Client: The target is a pyridoxamine 5'-phosphate oxidase N-terminal domain-containing protein from Actinomycetes, possibly just one domain of it.

Its sequence is: MGIPLADRQELLSQPLIAALSVSREDGRGPLTVPIWYDYTPGGEAWFVTGKDSLKAKLIKAAGRCTLMVERLDPTVRYVSVEGPVRIADAAEGDMEAMARRYLPPEAVGPYLAEAANYPPEVTIRLTPENWLSADLGAL

The starting design, a 65-residue minibinder, is: NELEELLKRLREATIAYQSGDEEKFKEIQKLMPELKDYFFKNMSGEDGLNAYRIIHTVQTAALFR

In silico complex, binder last:
């Protein structure tokens, strides 16, 4: 729905800060928080988070989540993607790959050193099933 | 040492906050200026600023995962 699939995939492939959204079981509105993620066109969107974080618990219970990204330049565009997830213990290299995608080079080492002191993490993989998108042209 | 203790407190508060203990954000807010003060008192101006920028980046990164 919205813009062509290739254009949706192109935007989602960029290292943008996504809004992650996941339903709750208690009738409250969804938990919506920023998240780092990675995506290659045709594949899954994935992110790493603490195994016992609130977002990981809610995603595990819901079995699905949504990622939304947007930009203002060169045109105003957003892409939202939603679908089922699979969850596994974070693989060696997942944290480093994500850090290198988003951080300046000089911060990667310090970040990974500190991250090693955090509790275990999971990698959550979202299969893009339902898309929403729009492009409103240049501002 | 003092830096290691500040970083440990920051990490513990961040973990608790991300697990749903919303009050722990107050501890994060308190600790960031304490870390800034530590670097600026114990390092040259340029070195202290660079150290704080890295810690701020690392903390931002911790909150985006």
């Amino acid at each position: 729905m919205g813009i062509p699939l290739a254009d949706r995939q192109e935007l989602l492939s960029q290292p943008l800060i996504a809004a992650l959204s996941v339903s709750r079981e208690d009738g409250r509105g969804p938990l919506t928080v920023p998240i780092w993620y990675d995506y290659t066109p045709g594949g899954e969107a994935w992110f790493v988070t603490g195994k016992d974080s609130l977002k990981a618990k809610l995603i595990k219970a819901a079995g699905r989540c949504t990622l939304m990204v947007e930009r203002l330049d060169p045109t105003v565009r957003y892409v939202s993607v939603e679908g089922p997830v699979r969850i596994a213990d974070a693989a060696e290299g997942d944290m480093e790959a994500m850090a290198r995608r988003y951080l300046p080079p000089e911060a990667v080492g310090p970040y990974l050193a500190e991250a090693a002191n955090y509790p275990p993490e999971v990698t959550i993989r979202l299969t893009p099933e339902n898309w929403l998108s729009a492009d409103l042209g240049a501002l | 040492n003092e830096l290691e203790e500040l970083l440990k407190r920051l990490r513990e508060a961040t973990i608790a906050y991300q697990s749903g203990d919303e009050e722990k954000f107050k501890e994060i807010q308190k600790l960031m200026p304490e870390l800034k003060d530590y670097f600026f008192k114990n390092m040259s101006g340029e070195d202290g600023l660079n150290a704080y920028r890295i810690i701020h980046t690392v903390q931002t990164a911790a909150l985006f995962r």

What is the site like?

Consultant: It combines the target's aromatic Trp36, Tyr111 and Tyr118 with its acidic Glu114 and Glu121, and faces the binder's first and third helices. All structures and binding outcomes here are computational estimates, with no measurement behind them.

Client: The first variant is S19A/D47E. The binder's Ser19, in helix 1, grazes the target's Asp52, Ser53 and Leu54, while its Asp47, in helix 3, makes no lasting contact.

Consultant: The calculation is about indifferent, so the starting design remains the running best. The alanine brushes the same residues and the glutamate finds no steady partner, which probably explains the tie.

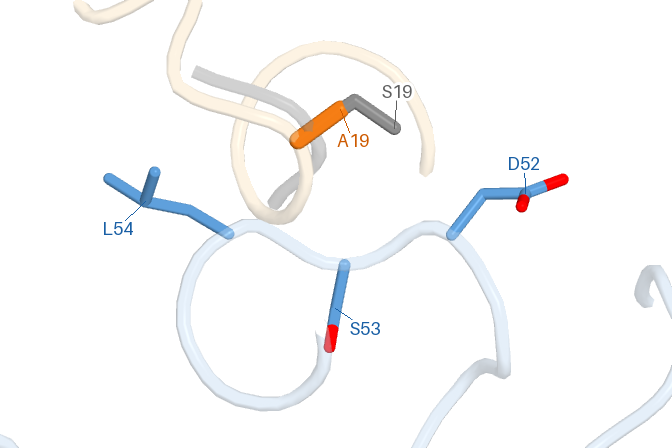
S19A beside the target's Asp52, Ser53 and Leu54, with the old side chain gray, the new one orange and target residues blue. Only one of the repeated predictions is pictured each time, with dashes for its possible hydrogen bonds; the discussion ignores those that don't recur across predictions.

Client: What about R11N? Arg11, in binder helix 1, forms a salt bridge with the target's Glu114 and lies against Asn117 and Tyr118.

Consultant: It underperforms severely in silico, and the binder cannot be placed reliably. Asparagine is short and neutral, so it presumably replaces neither the charge pair nor the packing.

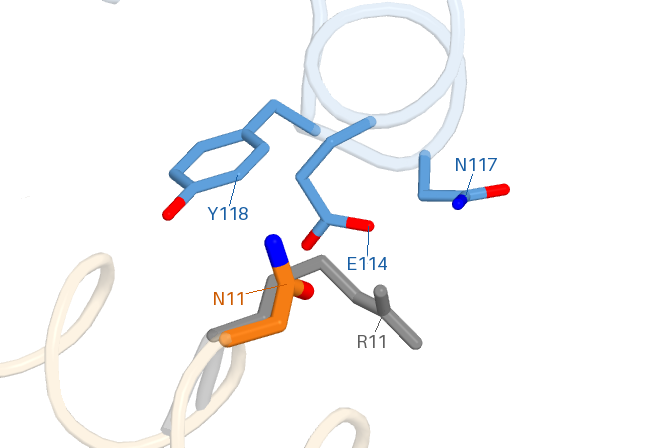
R11N laid onto the earlier pose, with the target's Glu114, Asn117 and Tyr118.

Client: R11K/A61I changes that arginine along with Ala61 in binder helix 3, which rests on the target's Trp36 and Tyr111.

Consultant: The calculation strongly disfavors the pair, leaving the arrangement uncertain. Lysine keeps the charge but lacks arginine's flat, hydrogen-bonding tip, and branched isoleucine may crowd the rings. Either could be responsible.

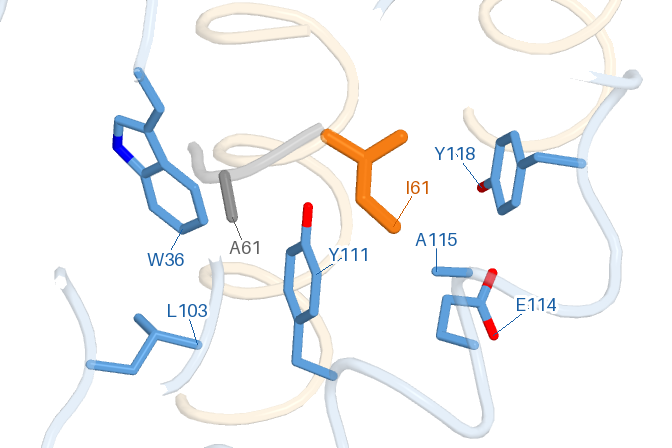
A61I among target residues including Trp36, Leu103 and Tyr111.

Client: And R11M/F64Y? The binder's Phe64, in helix 3, contacts the target's Ile17, Pro34 and Trp36, and shares a backbone hydrogen bond with Trp36.

Consultant: This variant underperforms by a wide margin, with no dependable model of the complex. Methionine cannot form Arg11's salt bridge, and tyrosine brings a hydroxyl to a nonpolar patch, but their effects cannot be separated.

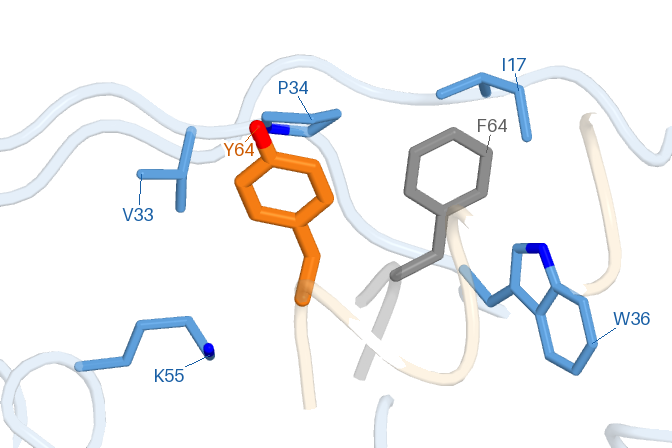
F64Y with target residues including Ile17, Pro34 and Trp36.

Client: How does A62K fare? Ala62, in binder helix 3, only skims the target's Tyr111 and Tyr118.

Consultant: It is disfavored by the calculation. The lysine reaches the target's Tyr118 and forms a salt bridge with Glu121, and the binder's Gln59 gains a hydrogen bond to Tyr118. Meanwhile, the binder's Val58 loses its packing against the target's Pro110. These contacts do not clearly explain the decline.

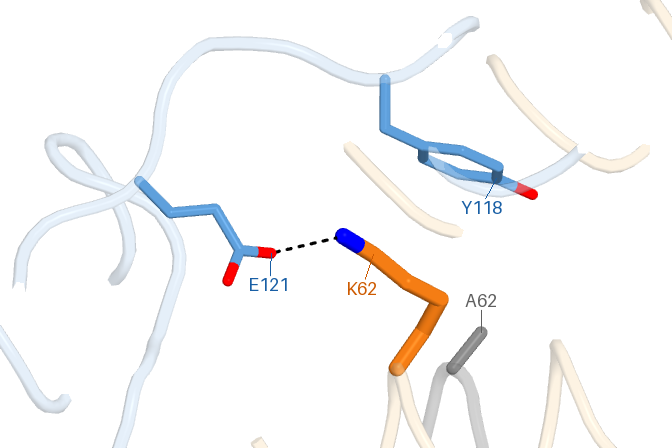
A62K with the target's Tyr118 and Glu121.

Client: R11F/R65L replaces both the binder's Arg11 and its terminal Arg65. The latter touches the target's Met95, Tyr111 and Tyr118, hydrogen-bonds to Tyr111, pairs with Glu121, and bonds through its backbone to Lys55.

Consultant: In silico it underperforms heavily, and no trustworthy placement emerges. Both salt bridges become impossible, a plausible cause, though each mutation's share is unknown.

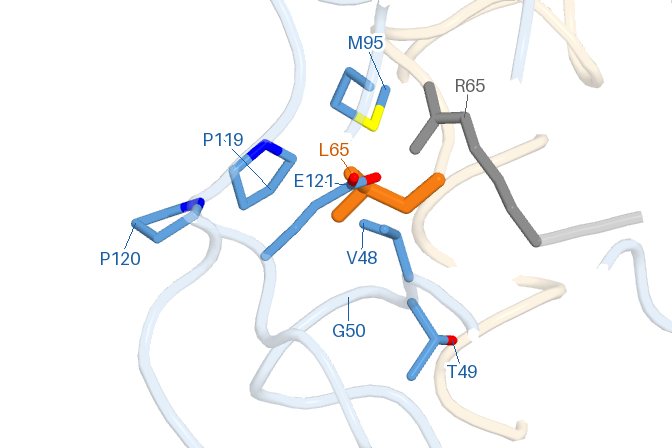
R65L overlaid on the earlier pose, near target residues including Val48, Met95 and Glu121.

Client: What happens with A62M, at the binder alanine that skims the target's Tyr111 and Tyr118?

Consultant: It outperforms the starting design in silico and becomes the running best. Met62 settles against the target's Tyr111, Glu114, Ala115 and Tyr118. The binder's Ile54 also gains contact with the target's Glu106, while its Arg65 loses the target's Met95. Lysine is long too, so reach alone seems insufficient: the space between the tyrosines probably suits a flexible, uncharged side chain.

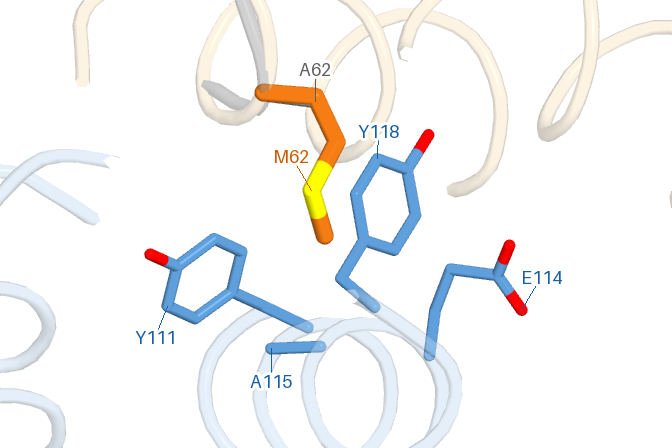
A62M with the target's Tyr111, Glu114, Ala115 and Tyr118.

Client: With Met62 carried forward, consider R11L/A61E, at the binder's salt-bridging arginine and its alanine facing the target's Trp36 and Tyr111.

Consultant: That combination is sharply disfavored, and its geometry is unresolved. Leucine gives up the charge pair, while glutamate may bury a charge against aromatic rings. Both could contribute.

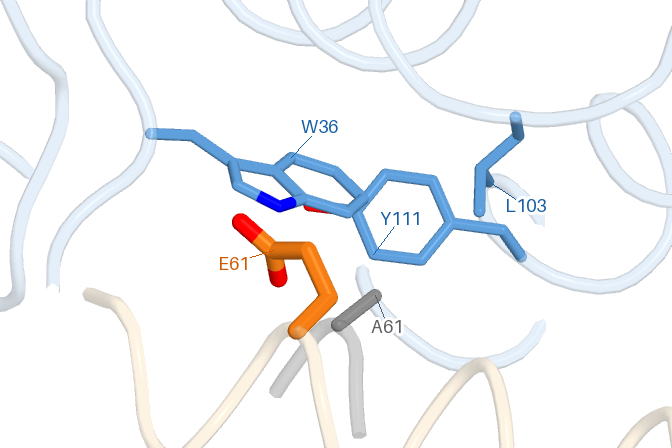
A61E with the target's Trp36, Leu103 and Tyr111.

Client: L7F/S19N lies in binder helix 1. Leu7 has no persistent target contact, and Ser19 lightly meets the target's Asp52, Ser53 and Leu54.

Consultant: It greatly underperforms the running best in silico, without a credible docking arrangement. The sparse original contacts do not explain so large a loss.

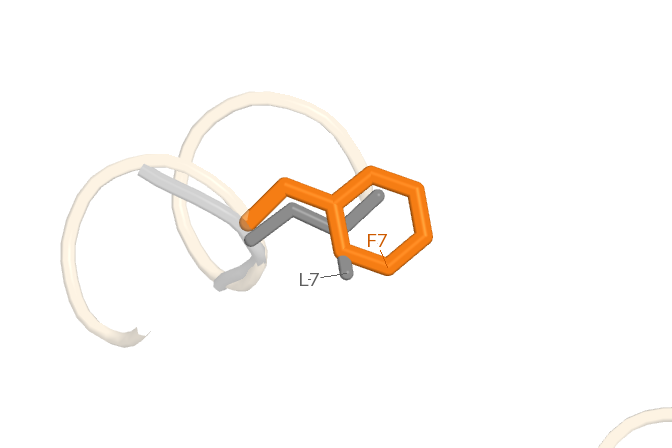
L7F laid onto the earlier pose, with no target residue close enough to draw.

Client: Next is Q18S/E22R. Gln18, in binder helix 1, shares a backbone hydrogen bond with the target's Leu54. Glu22, in binder helix 2, just reaches the target's Arg28.

Consultant: The calculation disfavors it strongly. Ser18 keeps the backbone bond, and Arg22 brushes the target's Leu31, Val33 and Leu54. A positive charge near the target's Arg28 might be unwelcome, but the contacts offer no firm explanation.

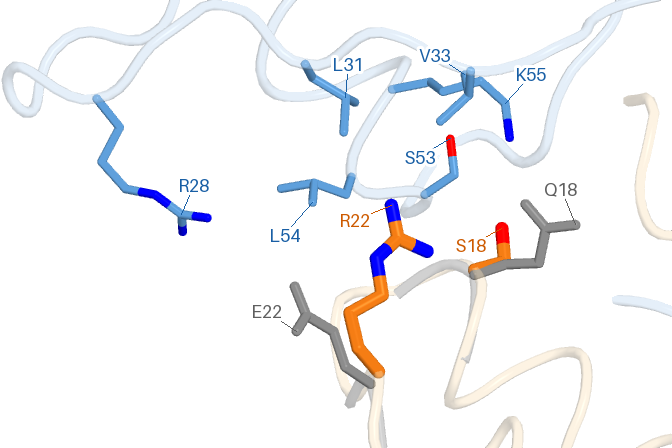
Q18S/E22R with target residues including Arg28, Leu31, Val33 and Leu54.

Client: Q18R/V58R alters the same glutamine plus Val58 in binder helix 3, which sits against the target's Pro110, Tyr111 and Glu114.

Consultant: It underperforms badly in silico, and the binder's position is uncertain. Arginine may be too large for the valine's snug seat, despite the nearby glutamate, although Q18R could also be at fault.

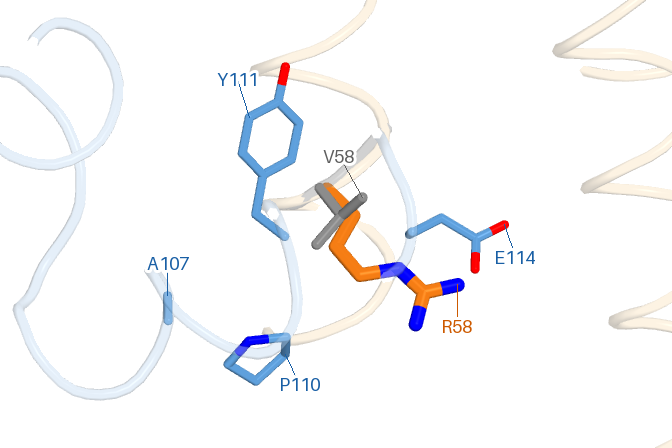
V58R with the target's Ala107, Pro110, Tyr111 and Glu114.

Client: What of S19E/F64L? The binder's serine grazes the target around Asp52, and its phenylalanine covers the target's Ile17, Pro34 and Trp36.

Consultant: This variant is favored by the calculation, so both mutations join Met62 in the running best. Leu64 keeps the same partners and the backbone bond to Trp36. Glu19 lies against the target's Asp52, bringing like charges together, and the binder's Arg65 loses its packing against the target's Tyr111 while keeping the hydrogen bond. Perhaps leucine fits the patch more comfortably, but neither mutation can be credited alone.

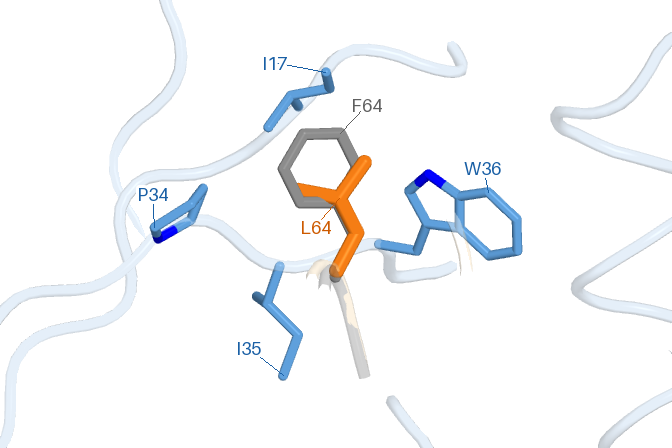
F64L with the target's Ile17, Pro34, Ile35 and Trp36.

Client: On that design, how does A61G do? The binder's Ala61 now nestles among the target's Trp36, Leu103 and Tyr111.

Consultant: It is heavily disfavored, and no reliable complex is predicted. Glycine removes the methyl group and makes a helix more flexible, so the cost may come from lost packing, a looser helix, or both.

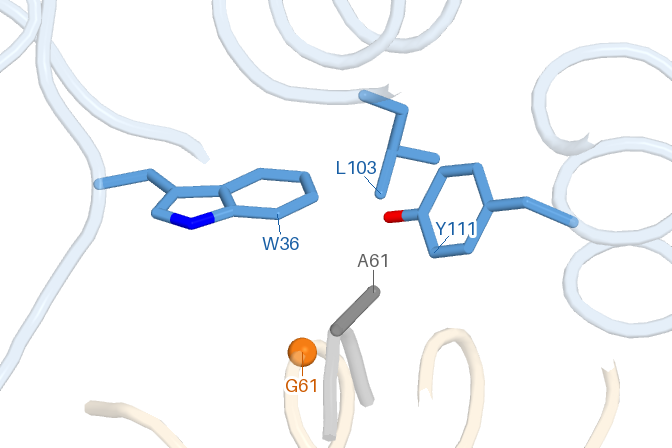
A61G superimposed on the earlier pose, with the target's Trp36, Leu103 and Tyr111.

Client: And E19D/R65E? The binder's Glu19 adjoins the target's Asp52, while its Arg65 pairs with the target's Glu121 and hydrogen-bonds to Tyr111 and Lys55.

Consultant: The pair underperforms steeply in silico, leaving no placement to trust. Reversing the terminal charge probably turns attraction to Glu121 into repulsion, though a contribution from E19D cannot be excluded.

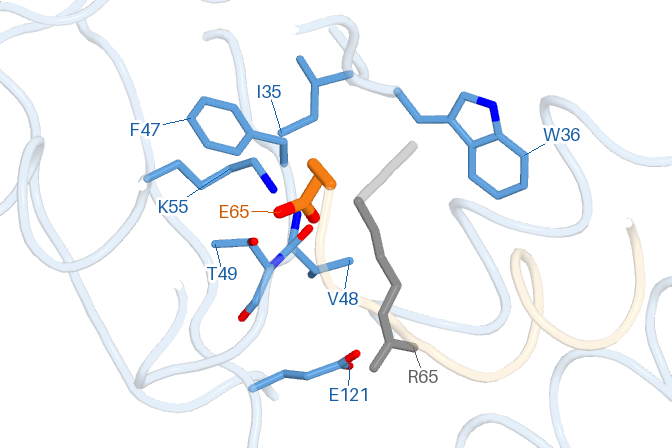
R65E laid onto the earlier pose, near target residues including Trp36, Lys55 and Glu121.

Client: A61Y/L64F changes two binder residues that touch the target's Trp36, returning position 64 to phenylalanine.

Consultant: The calculation disfavors it greatly and cannot settle on an arrangement. Phenylalanine is accommodated in earlier designs, so crowding by the tyrosine is the likelier cause, though that mutation is not isolated.

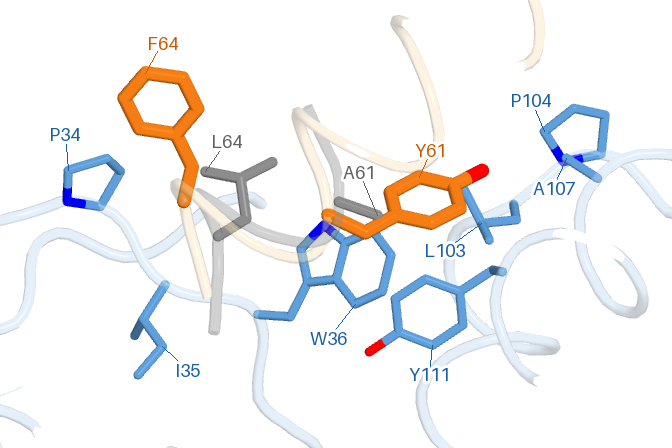
A61Y/L64F overlaid on the earlier pose, with target residues including Pro34, Trp36, Leu103 and Tyr111.

Client: What does Q18S do alone? The binder's Gln18 still holds the target's Leu54 backbone to backbone.

Consultant: It underperforms drastically in silico, this time without a dependable position on the target. Serine can make the same backbone bond, so that contact does not explain the result. The glutamine side chain may help maintain the local shape.

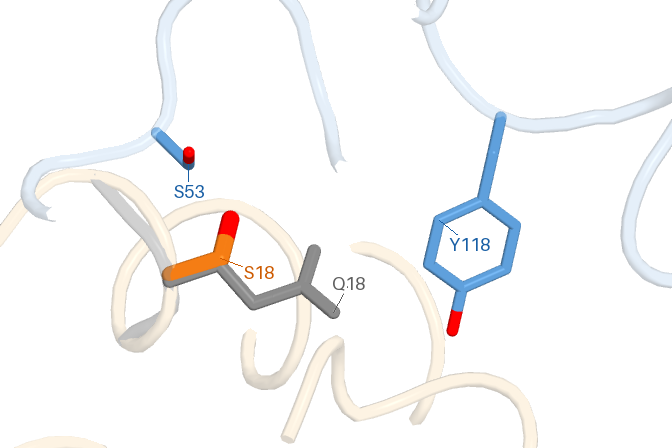
Q18S placed on the earlier pose, with the target's Ser53 and Tyr118.

Client: How about I54L? Ile54, in binder helix 3, leans on the target's Glu106, Ala107 and Pro110.

Consultant: The two come out roughly level, and the running best keeps isoleucine. Leucine retains Ala107 and Pro110 but lets go of Glu106, suggesting that this spot tolerates some variation in nonpolar shape.

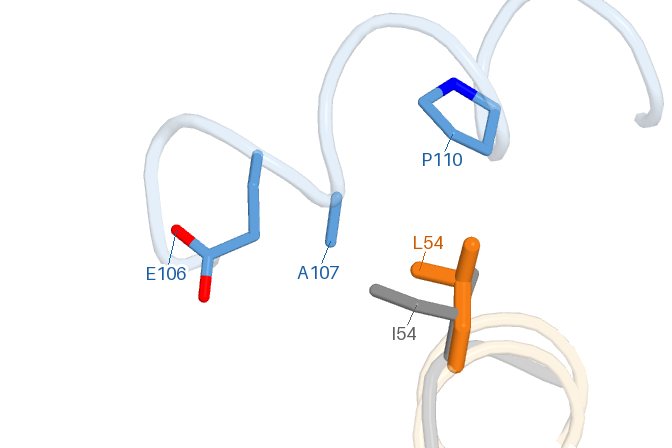
I54L with the target's Glu106, Ala107 and Pro110.

Client: Take R65P, at the binder arginine linked to the target's Lys55, Tyr111 and Glu121.

Consultant: It is strongly disfavored by the calculation, with the complex left undefined. Proline can supply neither the salt bridge nor the side-chain hydrogen bond, and its ring may also distort the backbone that meets Lys55.

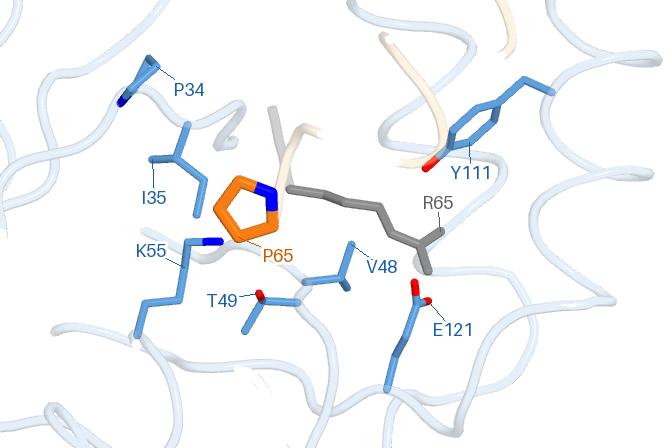
R65P laid onto the earlier pose, near target residues including Lys55, Tyr111 and Glu121.

Client: And R11P? The binder's Arg11 still pairs with the target's Glu114 and lies along Asn117 and Tyr118.

Consultant: This mutation underperforms by a large margin in silico and yields no convincing placement. Proline removes the charge and probably disrupts helix 1 as well.

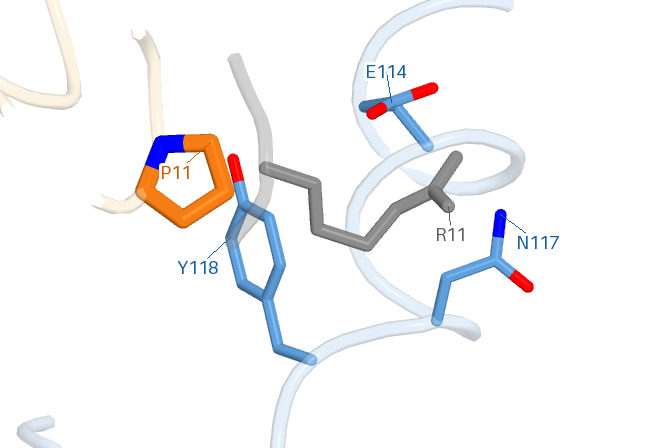
R11P with the target's Glu114, Asn117 and Tyr118.

Client: Which design is best overall?

Consultant: The one carrying S19E/A62M/F64L. It far outperforms the starting design in silico, and its interface is predicted with confidence.

Its sequence is: NELEELLKRLREATIAYQEGDEEKFKEIQKLMPELKDYFFKNMSGEDGLNAYRIIHTVQTAMLLR

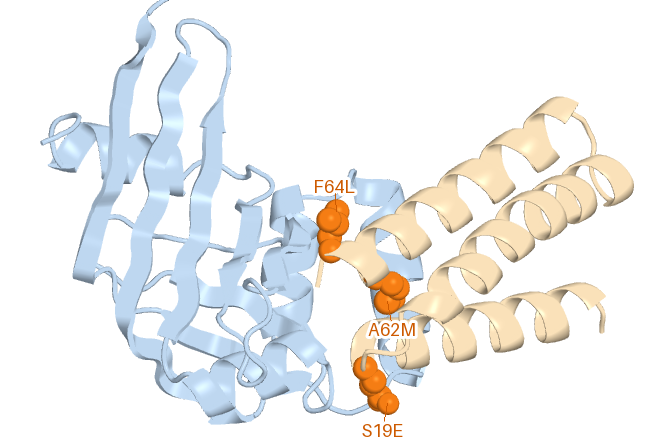
The whole final complex, with the target pale blue, the binder pale orange and the side chains changed by S19E/A62M/F64L as orange spheres.

Client: So what does this target want from a binder?

Consultant: The predictions favor a closely fitted nonpolar face on binder helix 3. That means methionine at 62, between the target's Tyr111 and Tyr118, with valine at 58 and isoleucine or leucine at 54. Alanine appears to suit 61: glycine is disfavored alone, and larger residues are disfavored in paired mutations. Leucine at 64 covers the patch around the target's Trp36, although its advantage is seen only together with the binder's Glu19.

Around that face, they favor keeping the binder's Arg11 and Arg65 opposite the target's Glu114 and Glu121, and its Gln18 beside the target's Leu54. Every variant replacing one of these three is strongly disfavored, though many carry a second mutation. The binder's Thr14 and Ile15 also rest on the target's Tyr118, but no variant probes them.

The predictions argue against lysine at 62, proline in place of either arginine and, less certainly, bulk or charge at 58 and 61.